# Design review of a minibinder against a DUF922 protein

The target was a DUF922 domain-containing protein from Mesorhizobium. Its site consisted of a long strand and the helix surface beside it.

Target sequence: MLRGGDTDQLAKGQESDQRGNHLGHKHAWMFLLVNLALLGLGSREADARLRVTEKTEYFAVSGTSIAELLDSLRRAHSNFDAETHWDVSVNHTWRQSGKTCRMTSVDVSLKLTVLLPKLATKVPPDVQARWDKFLAGVIVHENGHVKLYKSTAKDLDRSLGALSRSCDVFLRDAAAVTQDGYKRMQKANDDYDAETDHGAKQGGTLF

Starting binder, 71 residues: MDLYEAEEDAIEEIQRLIDDPDDVEASLNVRMRFSDGDPEPEELEIPFSQRDLDDDDPDDVYRFYIRVVRD

A model of the two together, with the target as the first chain:
């Protein structure tokens, strides 16, 4: 019936989900909630079909003045650009019944590498203070990218999960949806970089 | 080479390998790798498998694999 797991709380004594509220009280009200939950269960994947793996890598930045740190950042950034990548994997299964092909499962996996600078030298307190603010801004910026990749990947998962077509076009249409999803991921993140001046507007700059 | 074109060619090849339209379950994984700052993907990998649900032999699985790297 229901697959085990965490969602059985929808039908049985919700533990203290404090926001809840609606689980409040009365039996008639519980009956309404159960009906709404059942309507939702049939719409999509029953569980998280998006998997995100985040890996943090560090690169050393050296210097004792802001100018020296900027030079070190520029050199380090140039070295890591050639090795930085991100991966999207879309696994989907479908079933053919007659001439109709219907998506039966979609799993989207993201592997994201977040590169963070790490101060490798001891610096004066005023330089350290500016470094700390800079690093905080870099982290805010990178977290914005991660959030955008997650949200655009959820949109892709939703679009694929709803796909049902004549089988002679099913794979072509699925590929088109996936390619559009990749382009939307890239555009959202490019727009974010342009809007934030690559994080400089969020404090991710030593200038 | 445009890796989106390579994906389309792979899809056409996979469709040619599907020879029985009824009661088939199939799985496709499309993985693309992107470099930071490059709008074009640099690597495409497509494992595909298909199993006829009416077949008694659980080992009777059709497989296809392609990997394309730009440059």
């Amino acid at each position: 019936m229901l697959r085990g797991g965490d969602t059985d709380q929808l039908a049985k004594g919700q533990e203290s989900d404090q926001r809840g509220n609606h689980l409040g009280h009365k039996h008639a009200w519980m009956f309404l909630l159960v009906n709404l939950a059942l309507l939702g269960l049939g719409s999509r994947e029953a569980d998280a079909r998006l998997r995100v793996t985040e890996k943090t890598e560090y690169f050393a930045v050296s210097g004792t003045s802001i100018a020296e740190l900027l030079d070190s950042l520029r050199r380090a950034h140039s070295n890591f650009d050639a090795e930085t990548h991100w991966d999207v994997s879309v696994n989907h299964t479908w079933r053919q019944s007659g001439k109709t092909c219907r998506m039966t499962s979609v799993d989207v996996s993201l592997k994201l590498t977040v590169l963070l600078p790490k101060l490798a030298t001891k610096v004066p307190p005023d330089v350290q203070a500016r470094w700390d603010k800079f690093l905080a801004g870099v982290i805010v910026h990178e977290n914005g990218h991660v959030k955008l990749y997650k949200s655009t990947a959820k949109d892709l998962d939703r679009s694929l999960g709803a796909l049902s077509r004549s089988c002679d076009v099913f794979l072509r249409d699925a590929a088109a949806v996936t390619q559009d999803g990749y382009k939307r991921m890239q555009k959202a993140n490019d727009d974010y970089d342009a809007e934030t001046d690559h994080g400089a507007k969020q404090g991710g700059t030593l200038f | 080479m445009d890796l989106y074109e390579a994906e389309e060619d792979a899809i056409e090849e996979i469709q040619r390998l599907i020879d029985d339209p009824d009661d088939v379950e199939a799985s496709l994984n499309v993985r693309m790798r992107f470099s930071d700052g490059d709008p074009e993907p640099e690597e495409l990998e497509i494992p595909f498998s298909q199993r006829d649900l009416d077949d008694d032999d659980p080992d009777d699985v059709y497989r296809f694999y392609i990997r394309v790297v730009r440059d």

All structures and binding changes were computed, not measured in the lab.

The binder's first strand initially paired with the target's strand from Thr84 to Gln96, while its first helix lay against target Leu171, Gln179 and Lys183. Each variant was built on the best design so far, called the working design, and compared with it.

## Glu8Pro

For the Glu8Pro variant, the prediction was a large loss of binding relative to the start. Glu8, in the binder's first helix, had only grazed target Gln179, yet the variant had no reliable pose. Proline lacks a backbone amide hydrogen and may have disrupted the helix.

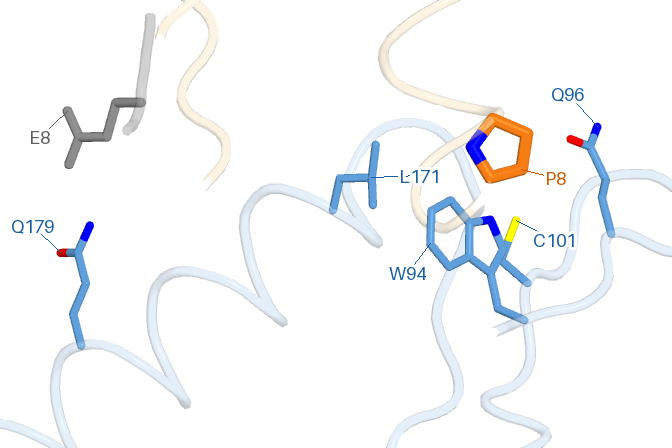
Glu8Pro is overlaid on the earlier pose, with the old side chain gray, the new one orange and target residues, including Gln179, blue. Here and below, any dashes link polar atoms that lie close in one sampled model; the text follows the consensus of the predictions, so the two can differ.

## Gln15Phe and Phe48Ala

Gln15Phe with Phe48Ala likely disfavored complex formation strongly. Binder helix residue Gln15 had brushed target Cys167, Asp168 and Leu171, while Phe48, on the binder's second strand, had rested against target Trp94. No dependable pose emerged. Lost aromatic packing was a plausible cause, but the swaps were not separated.

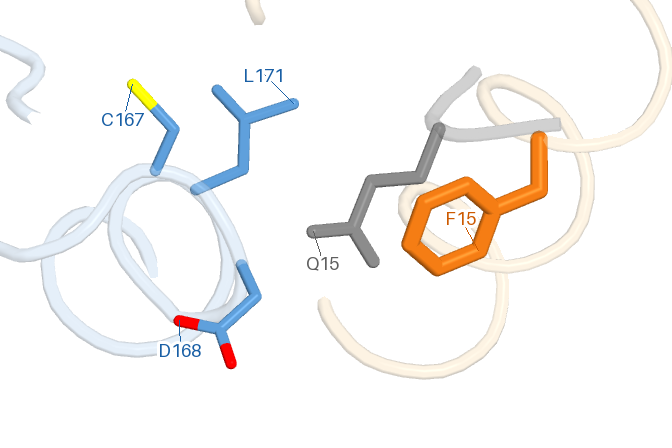
Gln15Phe is overlaid on the earlier pose beside target Cys167, Asp168 and Leu171.

## Ser27Thr and Arg33Val

Predicted binding improved after Ser27Thr and Arg33Val, both in the binder's first strand. Ser27 had hydrogen-bonded to target Asn91 and touched target Thr93, whereas Thr27 hydrogen-bonded to Thr93. Val33 kept contact with target Asp87 but gave up the salt bridge. Binder Glu25 and Arg31 also gained packing against target Thr93 and Asp87, respectively. Both new residues are beta-branched and may have steadied the strand, though neither could be credited alone. Both entered the working design.

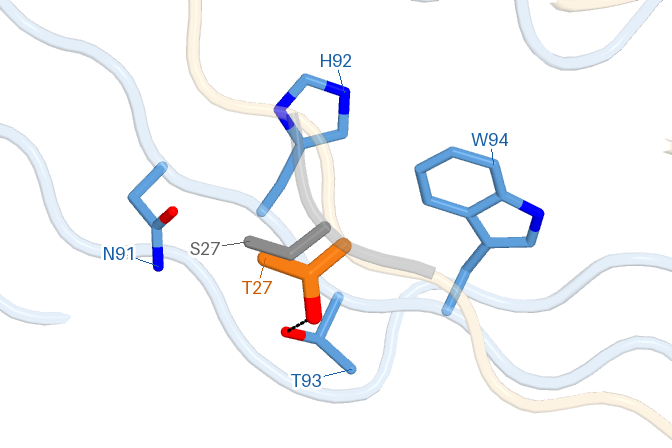
Ser27Thr is shown with target Asn91, His92, Thr93 and Trp94.

## Glu40Gly

Owing to Glu40Gly, the modelled complex weakened. Neither residue at this binder loop position held a steady target contact. The pose shifted and binder Arg31 lost its packing against target Asp87, but local contacts did not explain the loss.

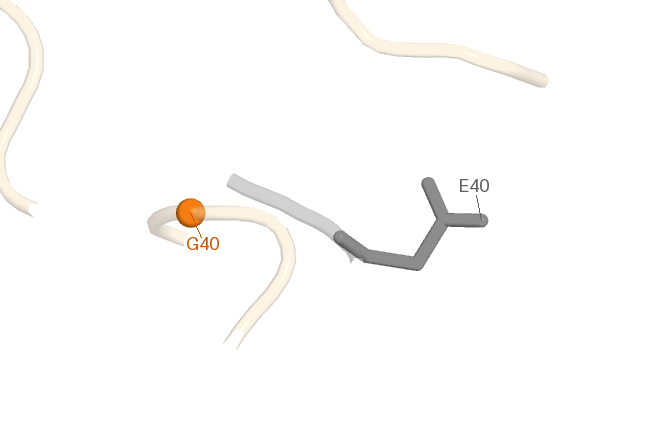
Glu40Gly is shown with the old binder overlaid on the new pose and no target residue close enough to draw.

## Tyr4Arg

Introduced into the working design, Tyr4Arg produced a large loss in predicted binding. Tyr4, in the binder's first helix, had lain against target Gln179 and Lys183, and the variant could not be placed reliably. Replacing a ring with a positive charge beside that lysine was probably unfavorable.

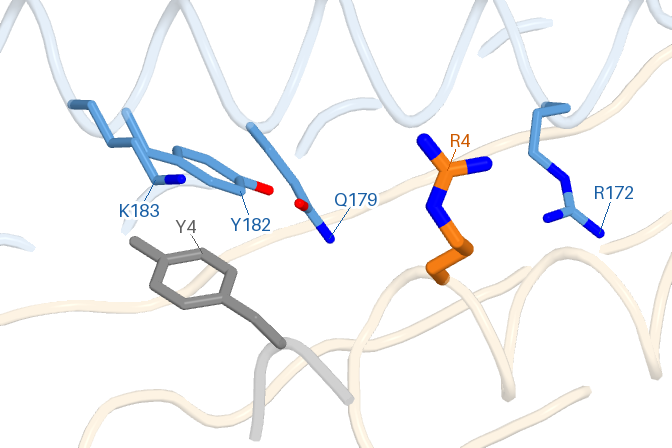
Tyr4Arg is overlaid on the earlier pose near target Gln179, Tyr182 and Lys183.

## Gln15Trp and Leu28Gln

For the variant with Gln15Trp and Leu28Gln, computed binding fell far below that of the working design. Trp15 traded a hydrogen bond to the target's Cys167 backbone for packing against target Cys167, Asp168 and Leu171. In the binder strand, Gln28 stayed paired with target His92 and still touched target Trp94. The pose moved, and binder Val24 lost its packing against target Gln96. Either the added bulk or a polar amide against Trp94 could have been responsible.

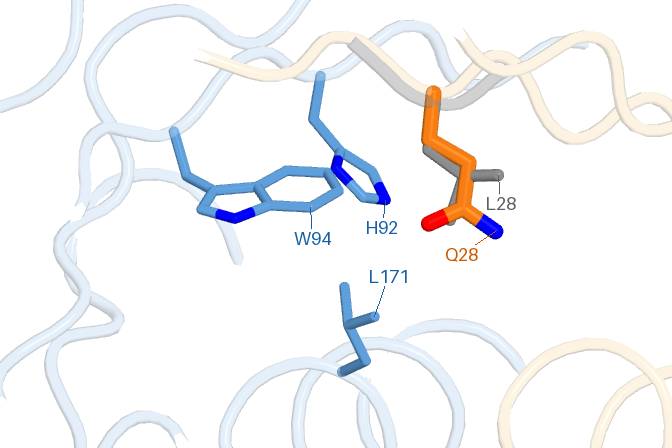
Leu28Gln is shown with target His92, Trp94 and Leu171.

## Glu12His

Glu12His was predicted to disfavor complex formation strongly. Binder helix residue Glu12 had no lasting target contact, yet the variant lacked a trustworthy pose. The contacts offered no explanation.

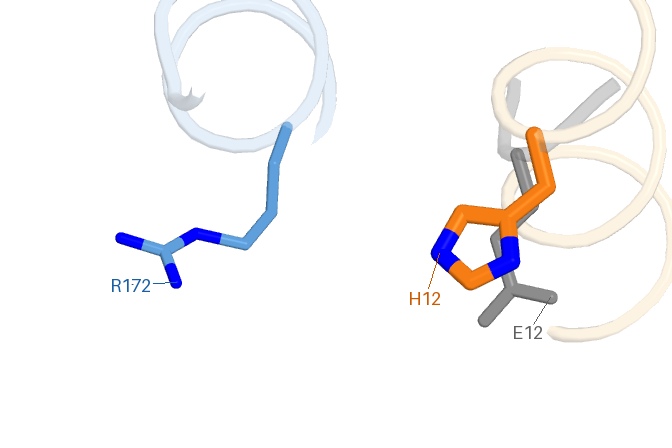
Glu12His is shown with target Arg172.

## Asn29Val

Expected binding dropped sharply after Asn29Val. Binder strand residue Asn29 had hydrogen-bonded to target Ser89, and the variant's placement was uncertain. Valine suits strands but its side chain cannot form that bond, suggesting that polarity mattered here.

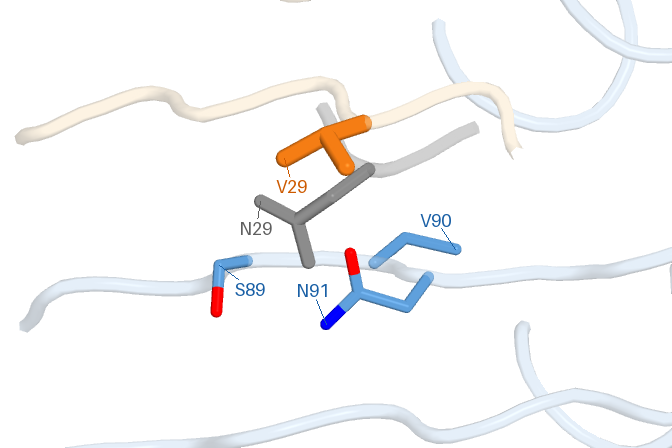
Asn29Val is shown with target Ser89, Val90 and Asn91.

## Ile14Met and Phe34Leu

With Ile14Met and Phe34Leu, the modelled complex weakened greatly and had no reliable arrangement. Binder helix residue Ile14 had touched target Leu171, while Phe34 in the binder strand had paired with target Trp86 and packed against both it and target Tyr182. Both swaps remained hydrophobic, so shape probably mattered at one or both positions.

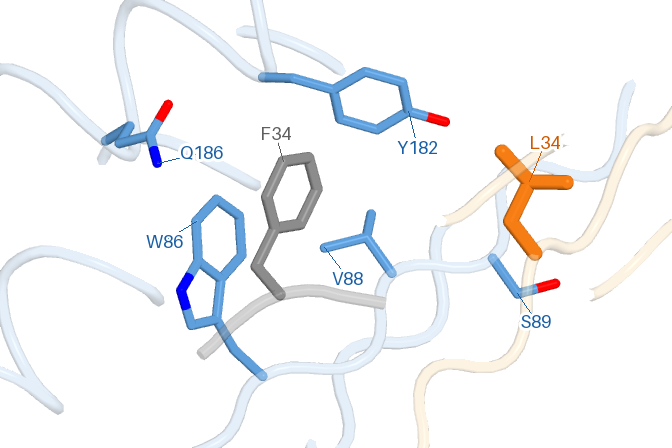
Phe34Leu is overlaid on the earlier pose near target Trp86, Tyr182 and Gln186.

## Tyr4Met

In the working design, Tyr4Met produced a loss in predicted binding. Met4 contacted target Gln179 and Tyr182 but no longer Lys183. As the pose shifted, hydrogen bonds from binder Leu28, Ser35 and Asp38 to target His92, His85 and Gln186 disappeared. A flexible chain may have positioned the helix less well than a ring.

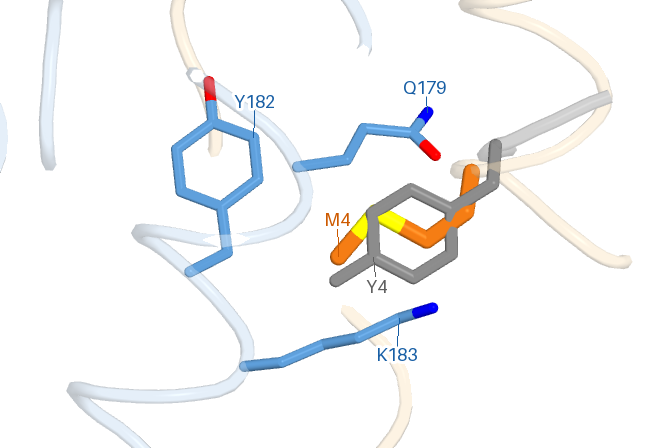
Tyr4Met is shown with target Gln179, Tyr182 and Lys183.

## Glu8Asp and Val33Arg

For Glu8Asp with Val33Arg, the computed result was a large loss of binding. Asp8 gained a hydrogen bond to target Gln179, and Arg33 restored the salt bridge to target Asp87. However, the pose changed, and binder Val24 and Arg31 lost packing against target Gln96 and Asp87. Aspartate's poor fit in helices, or the removal of strand-favoring valine, may have outweighed the new bonds.

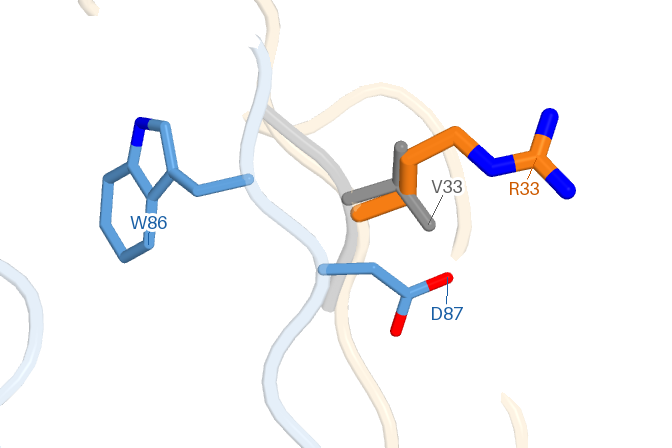
Val33Arg is shown with target Trp86 and Asp87.

## Tyr4Trp

Tyr4Trp left predicted complex formation about the same. Trp4 kept the packing against target Gln179 and Lys183 and added Tyr182. In the shifted pose, binder Ile11, Gln15 and Val30 also gained contacts, without net benefit. Alongside the arginine and methionine variants, this suggested a preference for an aromatic ring. The working design kept Tyr4.

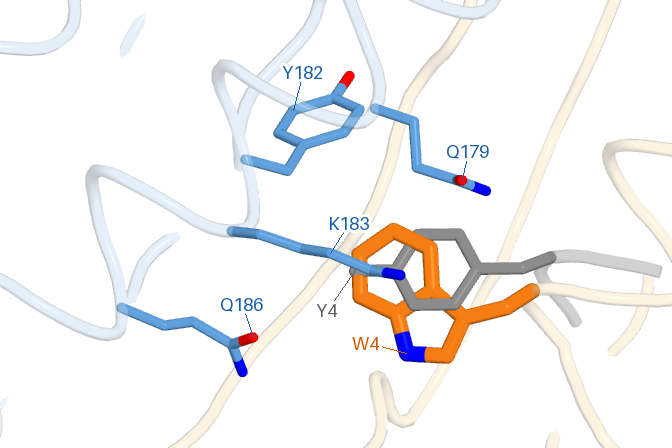
Tyr4Trp is shown with target Gln179, Tyr182, Lys183 and Gln186.

## Glu7Phe

Modelled binding improved after Glu7Phe. Binder helix residue Glu7 had touched and hydrogen-bonded to target Gln179, whereas Phe7 spread across target Ala175, Thr178 and Gln179. The ring probably suited the methyl groups of that alanine and threonine better than a carboxylate did. The pose adjusted: binder Tyr4 and Pro21 gained hydrogen bonds to target Gln186 and Gln96, binder Ile11 reached target Ala175, and binder Leu28 lost a hydrogen bond to target His92. Phe7 was carried forward.

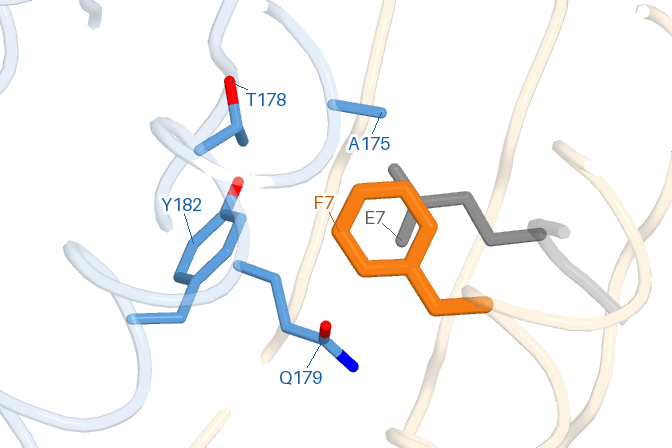
Glu7Phe is shown with target Ala175, Thr178, Gln179 and Tyr182.

## Glu12Asp and Ser35Asp

Owing to Glu12Asp and Ser35Asp, the predicted complex weakened greatly, leaving no dependable pose. Glu12 had lacked a steady target partner, and binder strand residue Ser35 had only skimmed target Glu83, Thr84 and His85. Repulsion from Glu83 or a less stable binder helix was possible, but these sparse contacts settled neither.

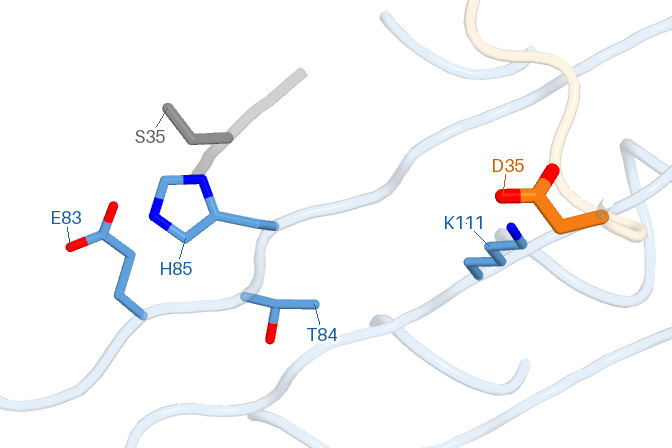
Ser35Asp is overlaid on the earlier pose near target Glu83, Thr84 and His85.

## Ile11Lys and Pro21Thr

Introduced together, Ile11Lys and Pro21Thr produced a large loss in expected binding. Binder helix residue Ile11 had covered target Leu171 and Ala175, and the backbone of binder loop residue Pro21 had hydrogen-bonded to target Gln96. The variant could not be positioned reliably, perhaps because a charge met a nonpolar patch or because the loop loosened.

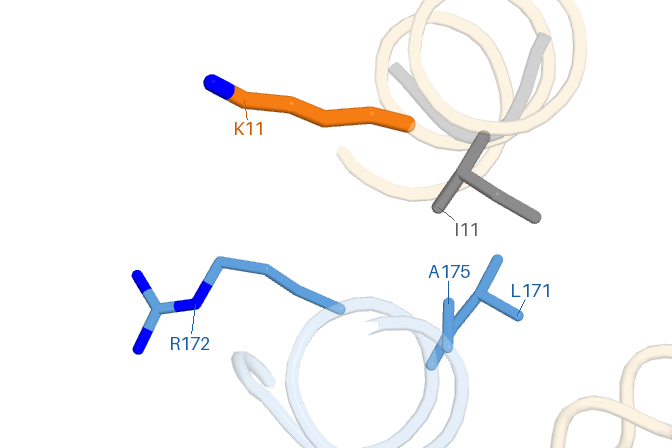
Ile11Lys is overlaid on the earlier pose near target Leu171, Arg172 and Ala175.

## Phe48His

For the Phe48His variant, predicted binding was far below that of the working design. Phe48 had leaned on target Trp94, and no convincing pose remained. The smaller, more polar ring may have packed poorly against that tryptophan or within the binder itself.

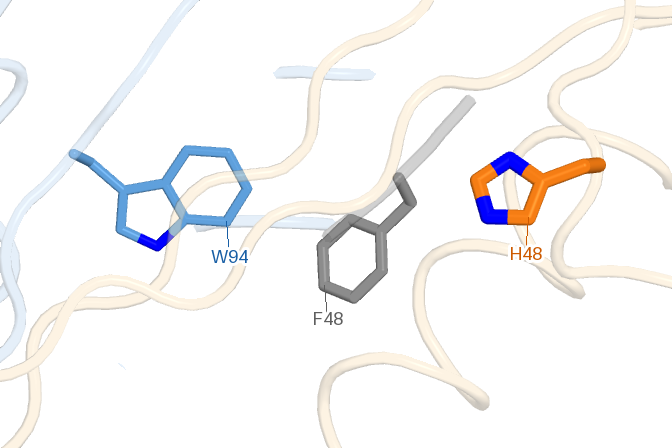
Phe48His is overlaid on the earlier pose beside target Trp94.

## Glu40Gly alongside Phe7

This time, Glu40Gly likely favored complex formation. Both glutamate and glycine only grazed target Gln186, and the pose shifted, so direct contacts did not explain the gain. The swap had hurt before Phe7 was present, suggesting that the value of loop flexibility depended on how the helix sat. Gly40 was kept.

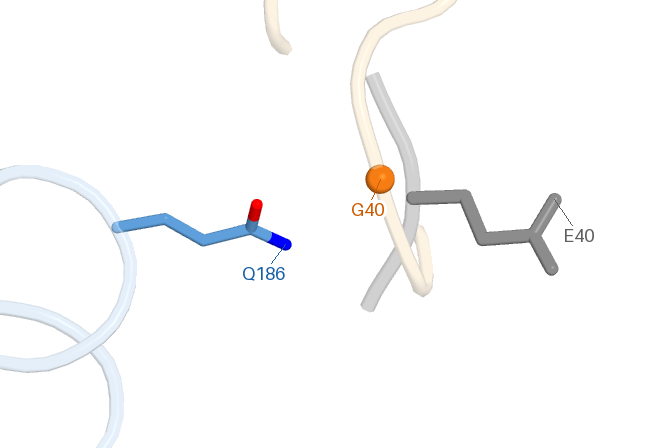
Glu40Gly is shown with target Gln186.

## The final design

The best design combined Glu7Phe, Ser27Thr, Arg33Val and Glu40Gly. Its predicted binding was far better than that of the start, and its interface was modelled with confidence.

Final sequence: MDLYEAFEDAIEEIQRLIDDPDDVEATLNVRMVFSDGDPGPEELEIPFSQRDLDDDDPDDVYRFYIRVVRD

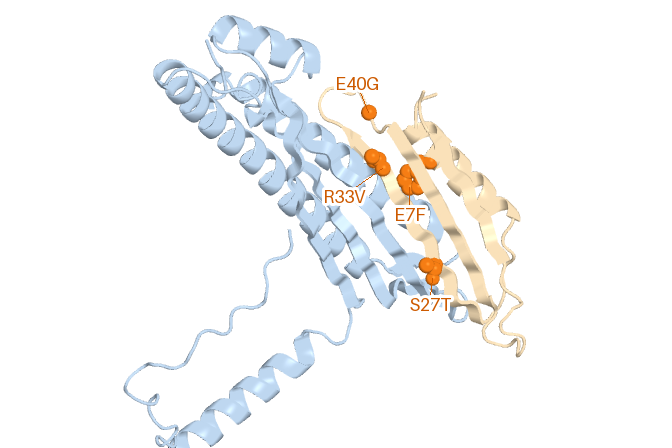
The final complex is shown with the target pale blue, the binder pale orange and the side chains changed from the start as orange spheres.

## What this target wants from a binder

The predictions favored a binder strand, roughly Val24 to Asp36, paired backbone to backbone with target Gln96 to Thr84. Hydrophobic side chains supported it: binder Leu28 and Phe48 against target Trp94, and binder Val30, Met32 and Phe34 against target Tyr182, with Phe34 also on target Trp86. Binder Asn29 supplied a polar partner for target Ser89, and beta-branched Thr27 and Val33 were favored as a pair.

On the binder helix, the predictions favored an aromatic ring at position 4 beside target Gln179 and Lys183, and phenylalanine at position 7 over target Ala175 and Thr178. Isoleucines at 11 and 14 covered target Leu171.

They disfavored arginine or methionine at binder position 4, proline at 8, histidine at 12 or 48, and valine at 29. Lysine at 11, glutamine at 28, leucine at 34 and aspartate at 35 were suspect, but appeared only in paired swaps. Extra contacts did not by themselves improve predicted binding, and glycine at 40 helped only once Phe7 was in place.